Engineer: What does the surface under this binder look like?

Analyst: It is mostly a greasy helical surface, lined with leucine, isoleucine, phenylalanine and methionine. Lysines and arginines sit around it, and a few polar groups lie among the oily ones. The target is the protocatechuate 4,5-dioxygenase alpha chain, and the binder is a 66-residue miniprotein that lays two helices across it. Structures and binding changes alike are computed, the changes reflecting how well a structure-prediction model rates each variant's interface; nothing here is measured.

Engineer: These are the two chains we start from.
Target sequence: MTSTTPIVEGTYVYDIVQSKRGRPLNRLCLSLKESANRDQFVDDENAYCDRFGLDDDLKKAVLERDWVQMLDLGGSIFYIIKLAAIDKKSMQDLGGIFTGMTTEDFIAELRAGGRSFD
Starting binder: MSEEEKEELKELGEELVKELMEDLGGTEDPELDAAVLEWFAKREFGVIAEFISVRAKNGKYEVYIN

Modelled complex:
Amino acid sequence: MTSTTPIVEGTYVYDIVQSKRGRPLNRLCLSLKESANRDQFVDDENAYCDRFGLDDDLKKAVLERDWVQMLDLGGSIFYIIKLAAIDKKSMQDLGGIFTGMTTEDFIAELRAGGRSFD
Amino acid sequence: MSEEEKEELKELGEELVKELMEDLGGTEDPELDAAVLEWFAKREFGVIAEFISVRAKNGKYEVYIN
């Protein structure tokens, strides 16, 4: 209930306030562009999160792969997909996760011309 | 939306499409991929969701702003 609405009047880039909360997560995900960093992350995810200063909520979301919570805490699609790639998630896998449906159901909704953000 | 704002949104949409395809890849169905890419663009850019669309064309994905 207390979550900030992501609507940004007069702009269409990051809400700076939301981005600030999610900055450690977004920085962590961006770092995963480098293969050496991916190896370190996979070796000890807990320590990697601590190195980037993730607070308890963000760290829990990363370690548990709570993709919805990552977005709610200020994570950006631009960055989170770098973590998703390590897990070998497809775009449609994430679409299903973010809409609360299976990958198959998400695809079916798109093909029918319907869209769900539930 | 000003023409400058539309141009900025188009560039951001194109970058998001590029990143999604590079990091996660697509399927054998470019029309499905375009729909998924559009869905992500609308979710990422929120307030302007109804203005952005993505279409598959000649093995590429093009971003349009109404």
If we make E19D/L37Y in the binder, do we lose affinity?

Analyst: Yes, predicted affinity falls, so the starting binder remains the working design. E19, on helix 1, forms a salt bridge with the target's K82. D19 has the same charge on a shorter side chain, and the bridge is gone. On helix 2, Y37 still touches the target's M91, as L37 does. The lost bridge is a likely reason, but the two changes come together, so Y37 may share the blame.

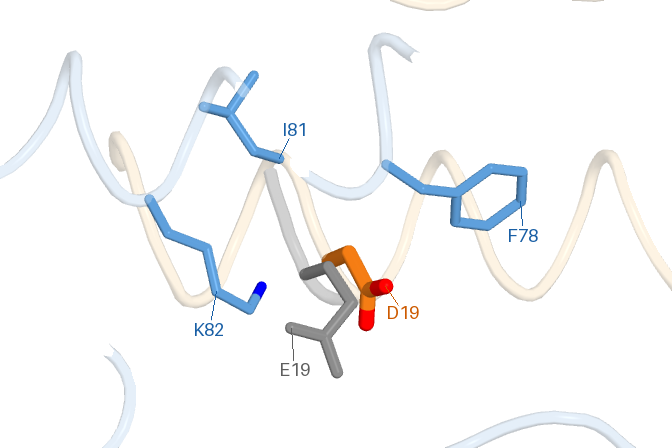
Close-up of E19D, with the old side chain in gray, the new one in orange and the target's F78, I81 and K82 in blue. In every panel, a dashed line is a polar contact in that particular model; the text counts only contacts that most of the models share.

Engineer: Is binding gained or reduced with L12W/V36W/W39Y?

Analyst: Reduced, and by a large margin in the prediction; the working design stays. W12 on helix 1 keeps the target's V13 and adds F78. W36 on helix 2 keeps M91, F106 and L110 and adds Q92. Y39, also on helix 2, keeps T99 and F106 but loses G95 and F98, which W39 reaches. Two added tryptophans may simply be too bulky here, though the trio can't be separated.

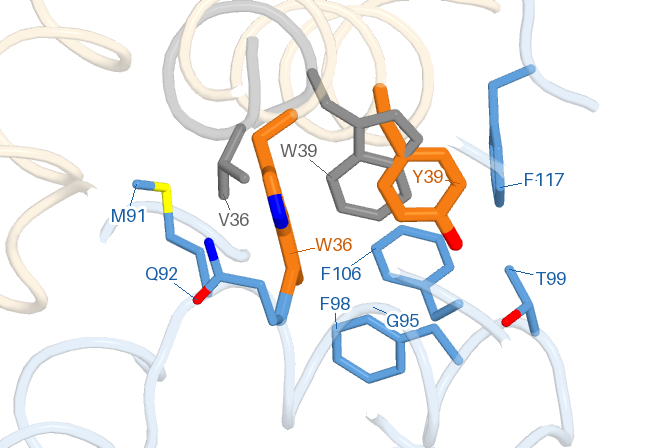
Close-up of W39Y and V36W, with the target's M91, Q92, G95, F98, T99, F106 and F117.

Engineer: Would V36T be considered an affinity-maturing change?

Analyst: Yes, it is predicted to mature affinity, and T36 joins the working design. V36 lies against the target's M91, F106 and L110. T36 gives up the last two, keeps M91, and gains both contact and a hydrogen bond with Q92. Threonine is about valine's size but carries a hydroxyl, which probably suits a polar glutamine better. The gain comes even though binder E44 loses its hydrogen bonds to the target's S76 and I77.

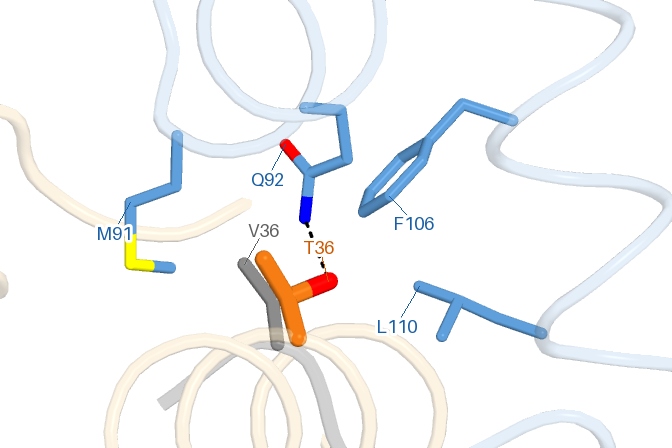
Close-up of V36T, with the target's M91, Q92, F106 and L110.

Engineer: Report the expected binding outcome of L12I/G46F relative to the working design.

Analyst: Likely impaired, so neither change is kept. L12 now rests on the target's I7; I12 instead meets Y12, V13 and F78, which looks like more contact, not less. F46, in a loop, has no lasting contact with the target, and neither does G46. Elsewhere, binder E38 loses touch with R115 and F40 with L94. The contacts don't clearly explain the drop.

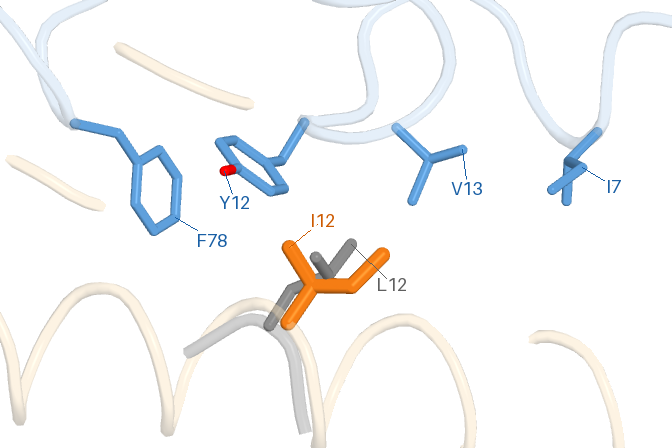
Close-up of L12I, with the target's I7, Y12, V13 and F78.

Engineer: State whether G26W/L37V is favourable or unfavourable for binding.

Analyst: Unfavourable, with a large predicted loss, and the working design is unchanged. G26 sits in the loop between the helices and only grazes the target's M91. W26 finds no stable contact at all. V37 still touches M91, as L37 does. A large aromatic that gains nothing from the target is a plausible culprit, but this pair alone can't prove it.

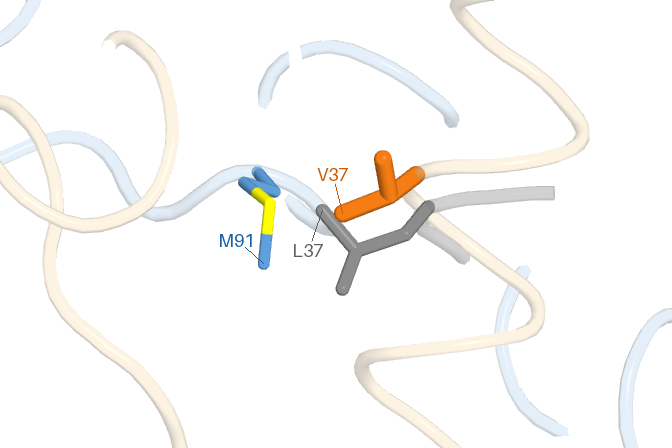
Close-up of L37V, with the target's M91.

Engineer: Does E5R strengthen the binding of the binder to the target?

Analyst: No, predicted binding stays about the same, and E5 remains. Near the start of helix 1, E5 makes only slight contact with the target's V8. R5 forms a salt bridge with the target's E9, as opposite charges should. Meanwhile binder L12 loses its contact with I7, so the new bridge brings no net benefit.

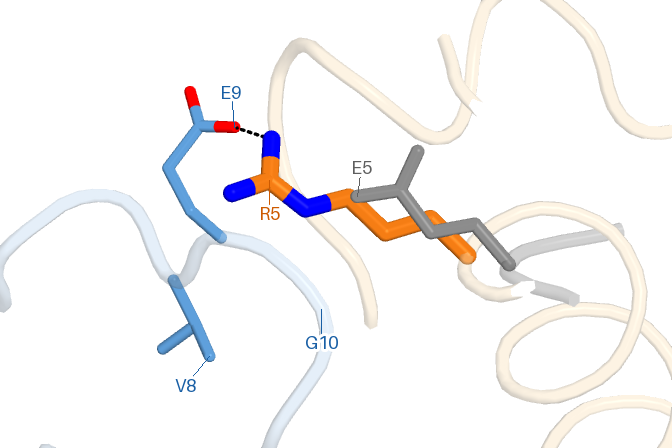
Close-up of E5R, with the target's V8, E9 and G10.

Engineer: If we make D23T, do we lose affinity?

Analyst: No, predicted affinity is kept, though with no gain D23 stays for now. This helix 1 residue touches the target's I81 and forms a salt bridge with K82. T23 still touches I81, and exchanges the bridge for a hydrogen bond and contact with K82. One polar link seems to stand in for the other.

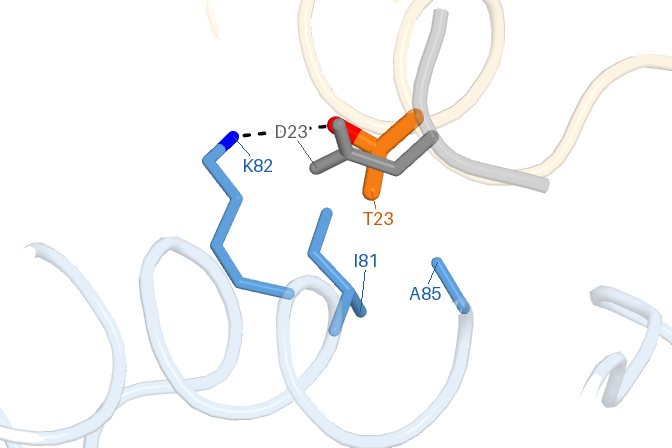
Close-up of D23T, with the target's I81, K82 and A85.

Engineer: Is binding gained or reduced with E5G/G26F/L32V?

Analyst: Reduced, again by a large predicted margin, and none of the three is kept. G5 loses the slight contact with the target's V8, and F26 finds no lasting contact in the loop. On helix 2, L32 touches Q92, I107 and L110; the smaller V32 keeps the first two but exchanges L110 for R111. Binder residues M21 and D33 also lose M91. Position 26 is suspect, since W26 also appears in a design with a large loss, but both cases are mixed.

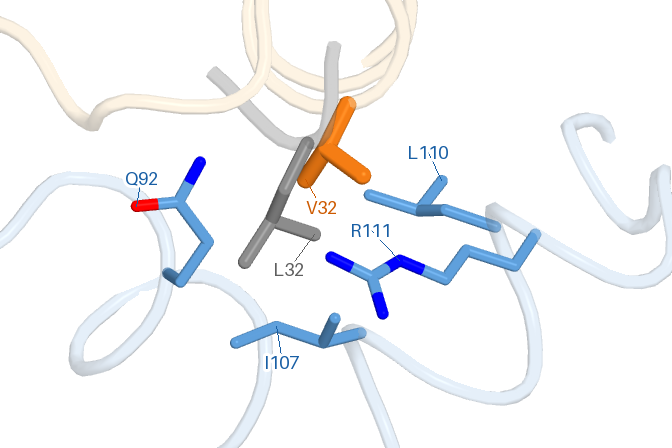
Close-up of L32V, with the target's Q92, I107, L110 and R111.

Engineer: Would D23T/K42M/I48S be considered an affinity-maturing change?

Analyst: Yes, the prediction favours it, and all three join the working design. T23 makes the same contacts with the target's I81 and K82 as it does alone, where it is neutral. So the gain depends on M42, S48 or the combination. On helix 2, K42 touches S116, while M42 touches R115; removing a positive charge near that arginine may help. S48, in a loop, gives up I48's contact with V8. Binder E44 also regains its hydrogen bonds to S76 and to the backbone of I77.

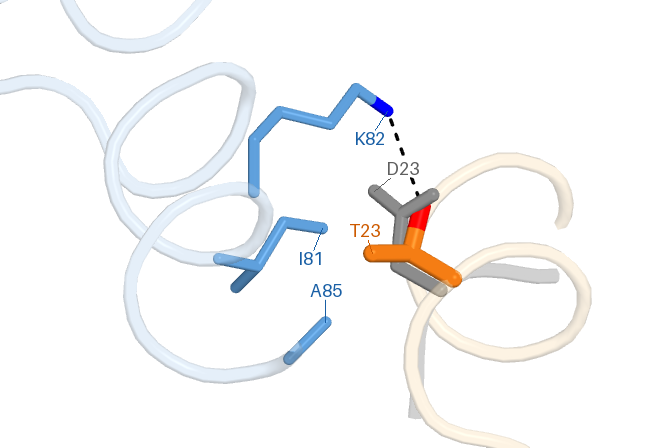
Close-up of D23T, with the target's I81, K82 and A85.

Engineer: Report the expected binding outcome of A35V relative to the working design.

Analyst: Likely comparable, so A35 stays. This helix 2 residue touches the target's L110, and V35 touches the same leucine. The slightly larger oily side chain reaches nothing new, which fits a flat result.

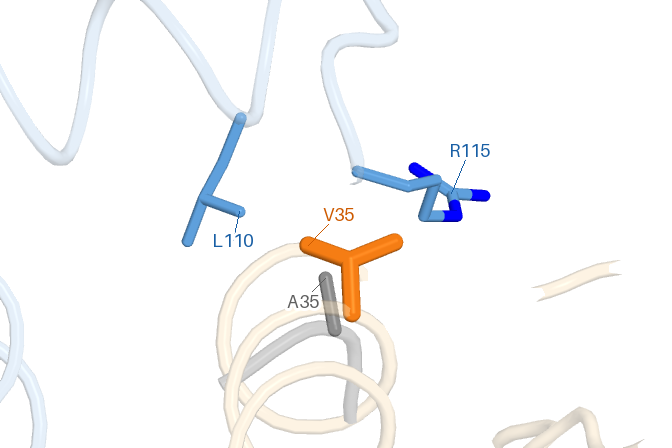
Close-up of A35V, with the target's L110 and R115.

Engineer: State whether L32F/E50L is favourable or unfavourable for binding.

Analyst: Unfavourable in the prediction, and the working design stands. L32 touches the target's I107 and L110; F32 keeps both and adds Q92 and R111. Yet nearby binder residues suffer: M21 and D33 lose M91, and D33 loses its hydrogen bond to Q92. The larger ring may be crowding them. Position 50, in a loop, has no lasting contact with either residue, though L50 can't be cleared of blame.

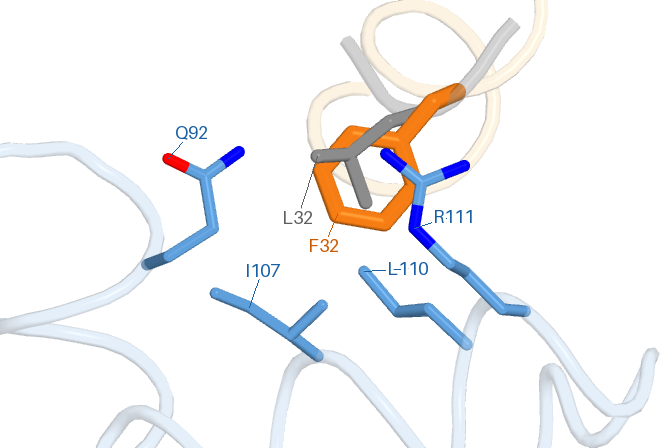
Close-up of L32F, with the target's Q92, I107, L110 and R111.

Engineer: Does E8A/L37V strengthen the binding of the binder to the target?

Analyst: No, predicted binding stays about the same, and the working design keeps E8 and L37. Position 8 on helix 1 has no stable contact before or after. V37 still touches the target's M91, so either oily side chain seems to serve there. That makes V37 a less likely cause of the large loss seen alongside W26, although the background has since changed.

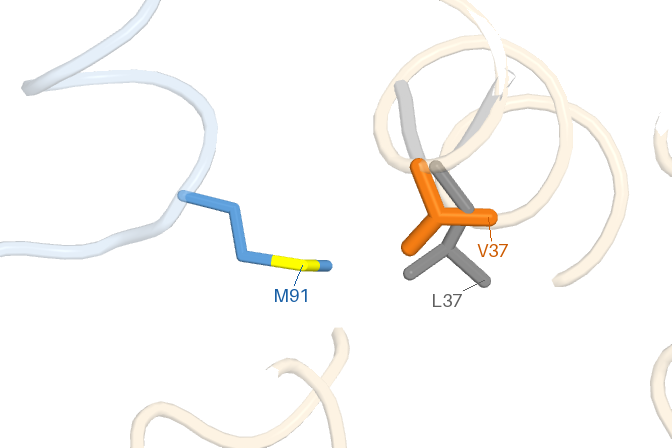
Close-up of L37V, with the target's M91.

Engineer: If we make W39F/R43K, do we lose affinity?

Analyst: No, we gain it, according to the prediction, and both changes enter the working design. F39 keeps every contact of W39: the target's G95, F98, T99, F106 and F117. One turn further along helix 2, R43 only brushes L71, while K43 lies against L71, I77 and F98. Lysine's long carbon chain may suit that oily patch, but the pair doesn't show which change matters more.

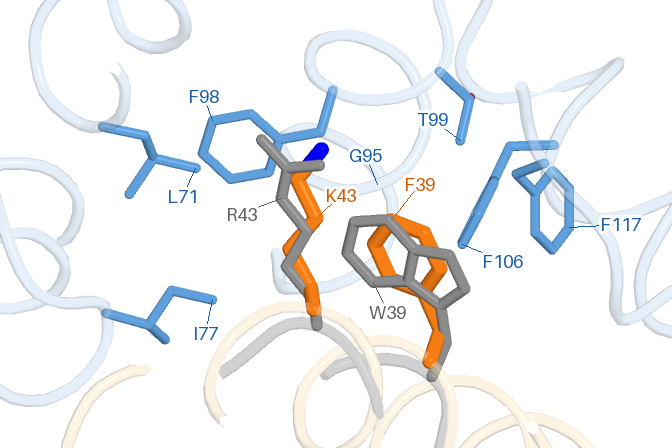
Close-up of W39F and R43K, with the target's L71, I77, G95, F98, T99, F106 and F117.

Engineer: Is binding gained or reduced with L20I/F40L?

Analyst: Neither; it is predicted to be unchanged, and neither change is kept. On helix 1, I20 touches the target's I81 and M91 just as L20 does. On helix 2, L40 keeps I77, M91 and F98 but loses L94, which F40 reaches. Oily side chains replace oily side chains, and most of the contact survives.

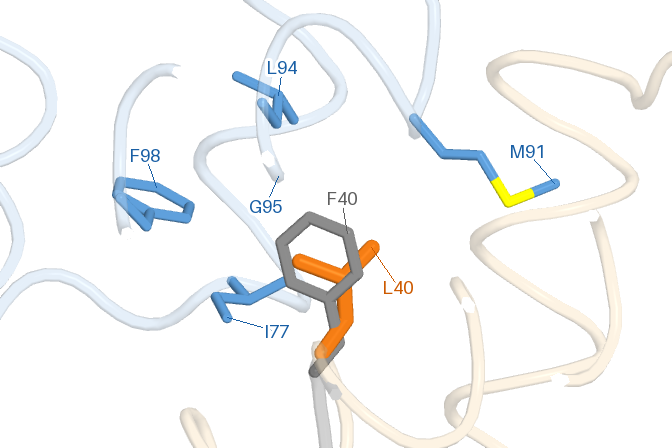
Close-up of F40L, with the target's I77, M91, L94, G95 and F98.

Engineer: Would L12Q be considered an affinity-maturing change?

Analyst: No, predicted affinity stays flat, and L12 remains. The binder's L12 rests on the target's Y12; Q12 loses that contact and only grazes F78. Losing an oily contact at no predicted cost suggests that this one contributes little.

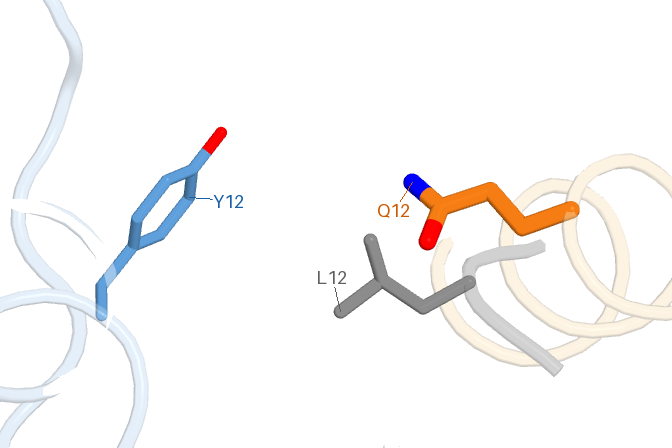
Close-up of L12Q, with the target's Y12.

Engineer: Report the expected binding outcome of L12G/L32I relative to the working design.

Analyst: Likely comparable, so the working design is unchanged. G12 has no side chain to speak of and makes only a faint contact with the target's F78. I32 keeps L32's contacts with Q92, I107 and L110 and adds R111. Isoleucine is close to leucine in size and oiliness, which probably explains why it is accepted.

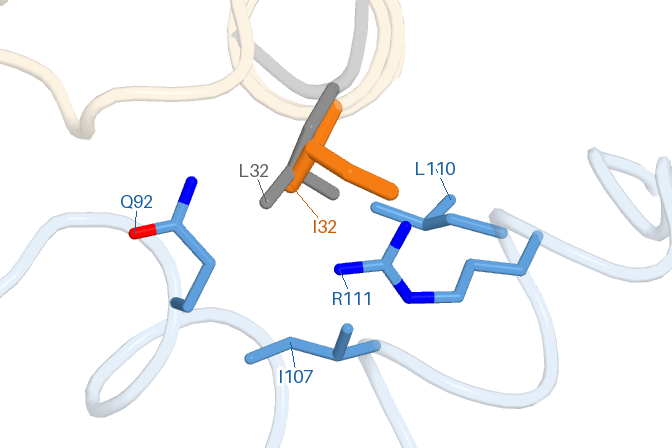
Close-up of L32I, with the target's Q92, I107, L110 and R111.

Engineer: State whether L24S/E38Q/F45D is favourable or unfavourable for binding.

Analyst: Unfavourable, with a large predicted loss, and all three are dropped. In the working design, L24 on helix 1 sits among the target's I81, A84, A85 and M91. On helix 2, E38 forms a salt bridge with R115, and F45 touches F78. With the changes, the model can't place the binder reliably, so no new contacts can be read. Putting polar groups at two oily positions and removing a charge probably hurts, but the shares are unknown.

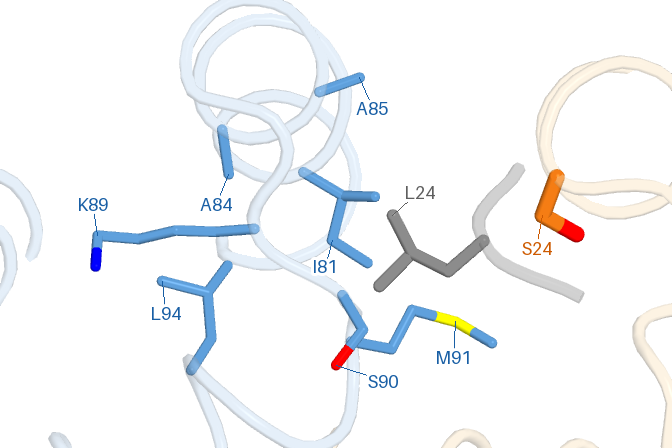
Close-up of L24S, with the target's I81, A84, A85, K89, S90, M91 and L94.

Engineer: Does E11R/L12R/L20I strengthen the binding of the binder to the target?

Analyst: No, predicted binding stays about the same, and the working design holds. R11 has no lasting contact with the target, nor does E11. R12 loses the target's Y12, while I20 keeps I81 and M91. Some neighbouring contacts shift as well, with E15 and E44 both losing F78. The flat result again suggests that position 12 is forgiving.

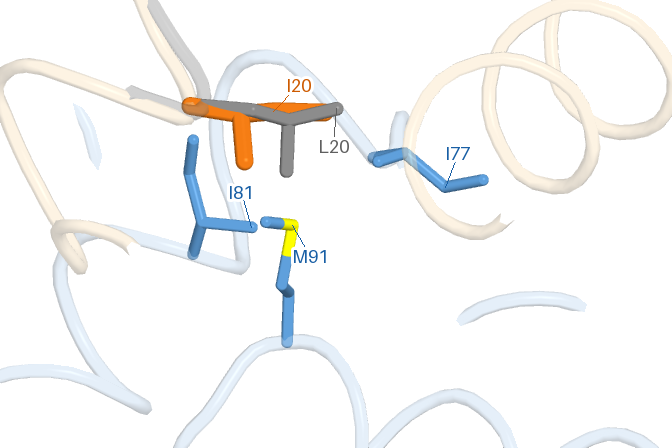
Close-up of L20I, with the target's I77, I81 and M91.

Engineer: If we make L24Y/E38L/F39Q, do we lose affinity?

Analyst: Yes, predicted affinity falls, and none of the three is kept. Y24 holds on to the target's I81, A85 and M91, adds S90 and a hydrogen bond to the backbone of I81, but loses A84. L38 still touches R115 without the salt bridge. Q39 loses G95, F98 and T99, keeps F106 and F117, and gains L110 and a hydrogen bond to the backbone of R115. Losing a charge pair and an aromatic ring is a likely cause, though the changes can't be separated.

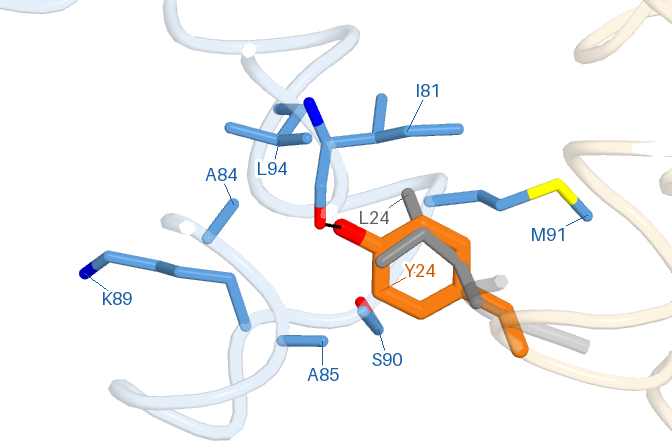
Close-up of L24Y, with the target's I81, A84, A85, K89, S90, M91 and L94.

Engineer: So which design comes out best?

Analyst: The one carrying D23T, V36T, W39F, K42M, R43K and I48S. It is predicted to bind far better than the starting binder, with a confidently modelled interface.
Best design: MSEEEKEELKELGEELVKELMETLGGTEDPELDAATLEFFAMKEFGVSAEFISVRAKNGKYEVYIN

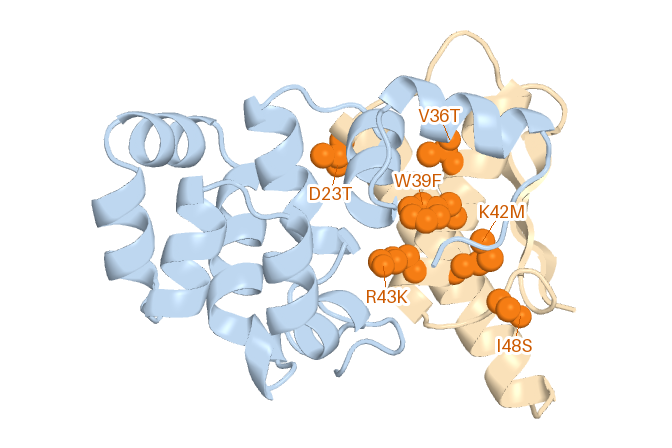
The whole final complex, with the target in pale blue, the binder in pale orange and the side chains that differ from the start as orange spheres.

Engineer: What does this target want from a binder?

Analyst: The predictions favour an oily core with polar links around it. On helix 1, L20 and L24 cover the target's I81 and M91. Position 20 accepts isoleucine, while serine and tyrosine at 24 appear only in losing combinations. On helix 2, position 32 suits leucine or isoleucine; phenylalanine and valine there come with losses, in mixed designs. Position 37 needs only a modest oily side chain for M91, and position 40 takes phenylalanine or leucine.

Position 39 favours a large aromatic against G95, F98, T99 and F106. Phenylalanine is in the best design, while tyrosine and glutamine occur only in weaker mixtures. Threonine at 36 is the clearest single gain, pairing with Q92. K43 looks useful beside L71, I77 and F98, though it arrives together with F39.

For charge, E19 facing K82 and E38 facing R115 are worth keeping; every design that alters them is predicted to be worse, always alongside other changes. Position 23 can reach K82 as either aspartate or threonine. Position 12 tolerates glutamine, and apparently glycine and arginine, so it is a poor place to seek affinity.

What to avoid, on this evidence, is a bulky aromatic at loop position 26, polar replacements in the oily core, and extra bulk that disturbs its neighbours. The first rests on two mixed designs, so it is a strong suspicion, not a settled rule.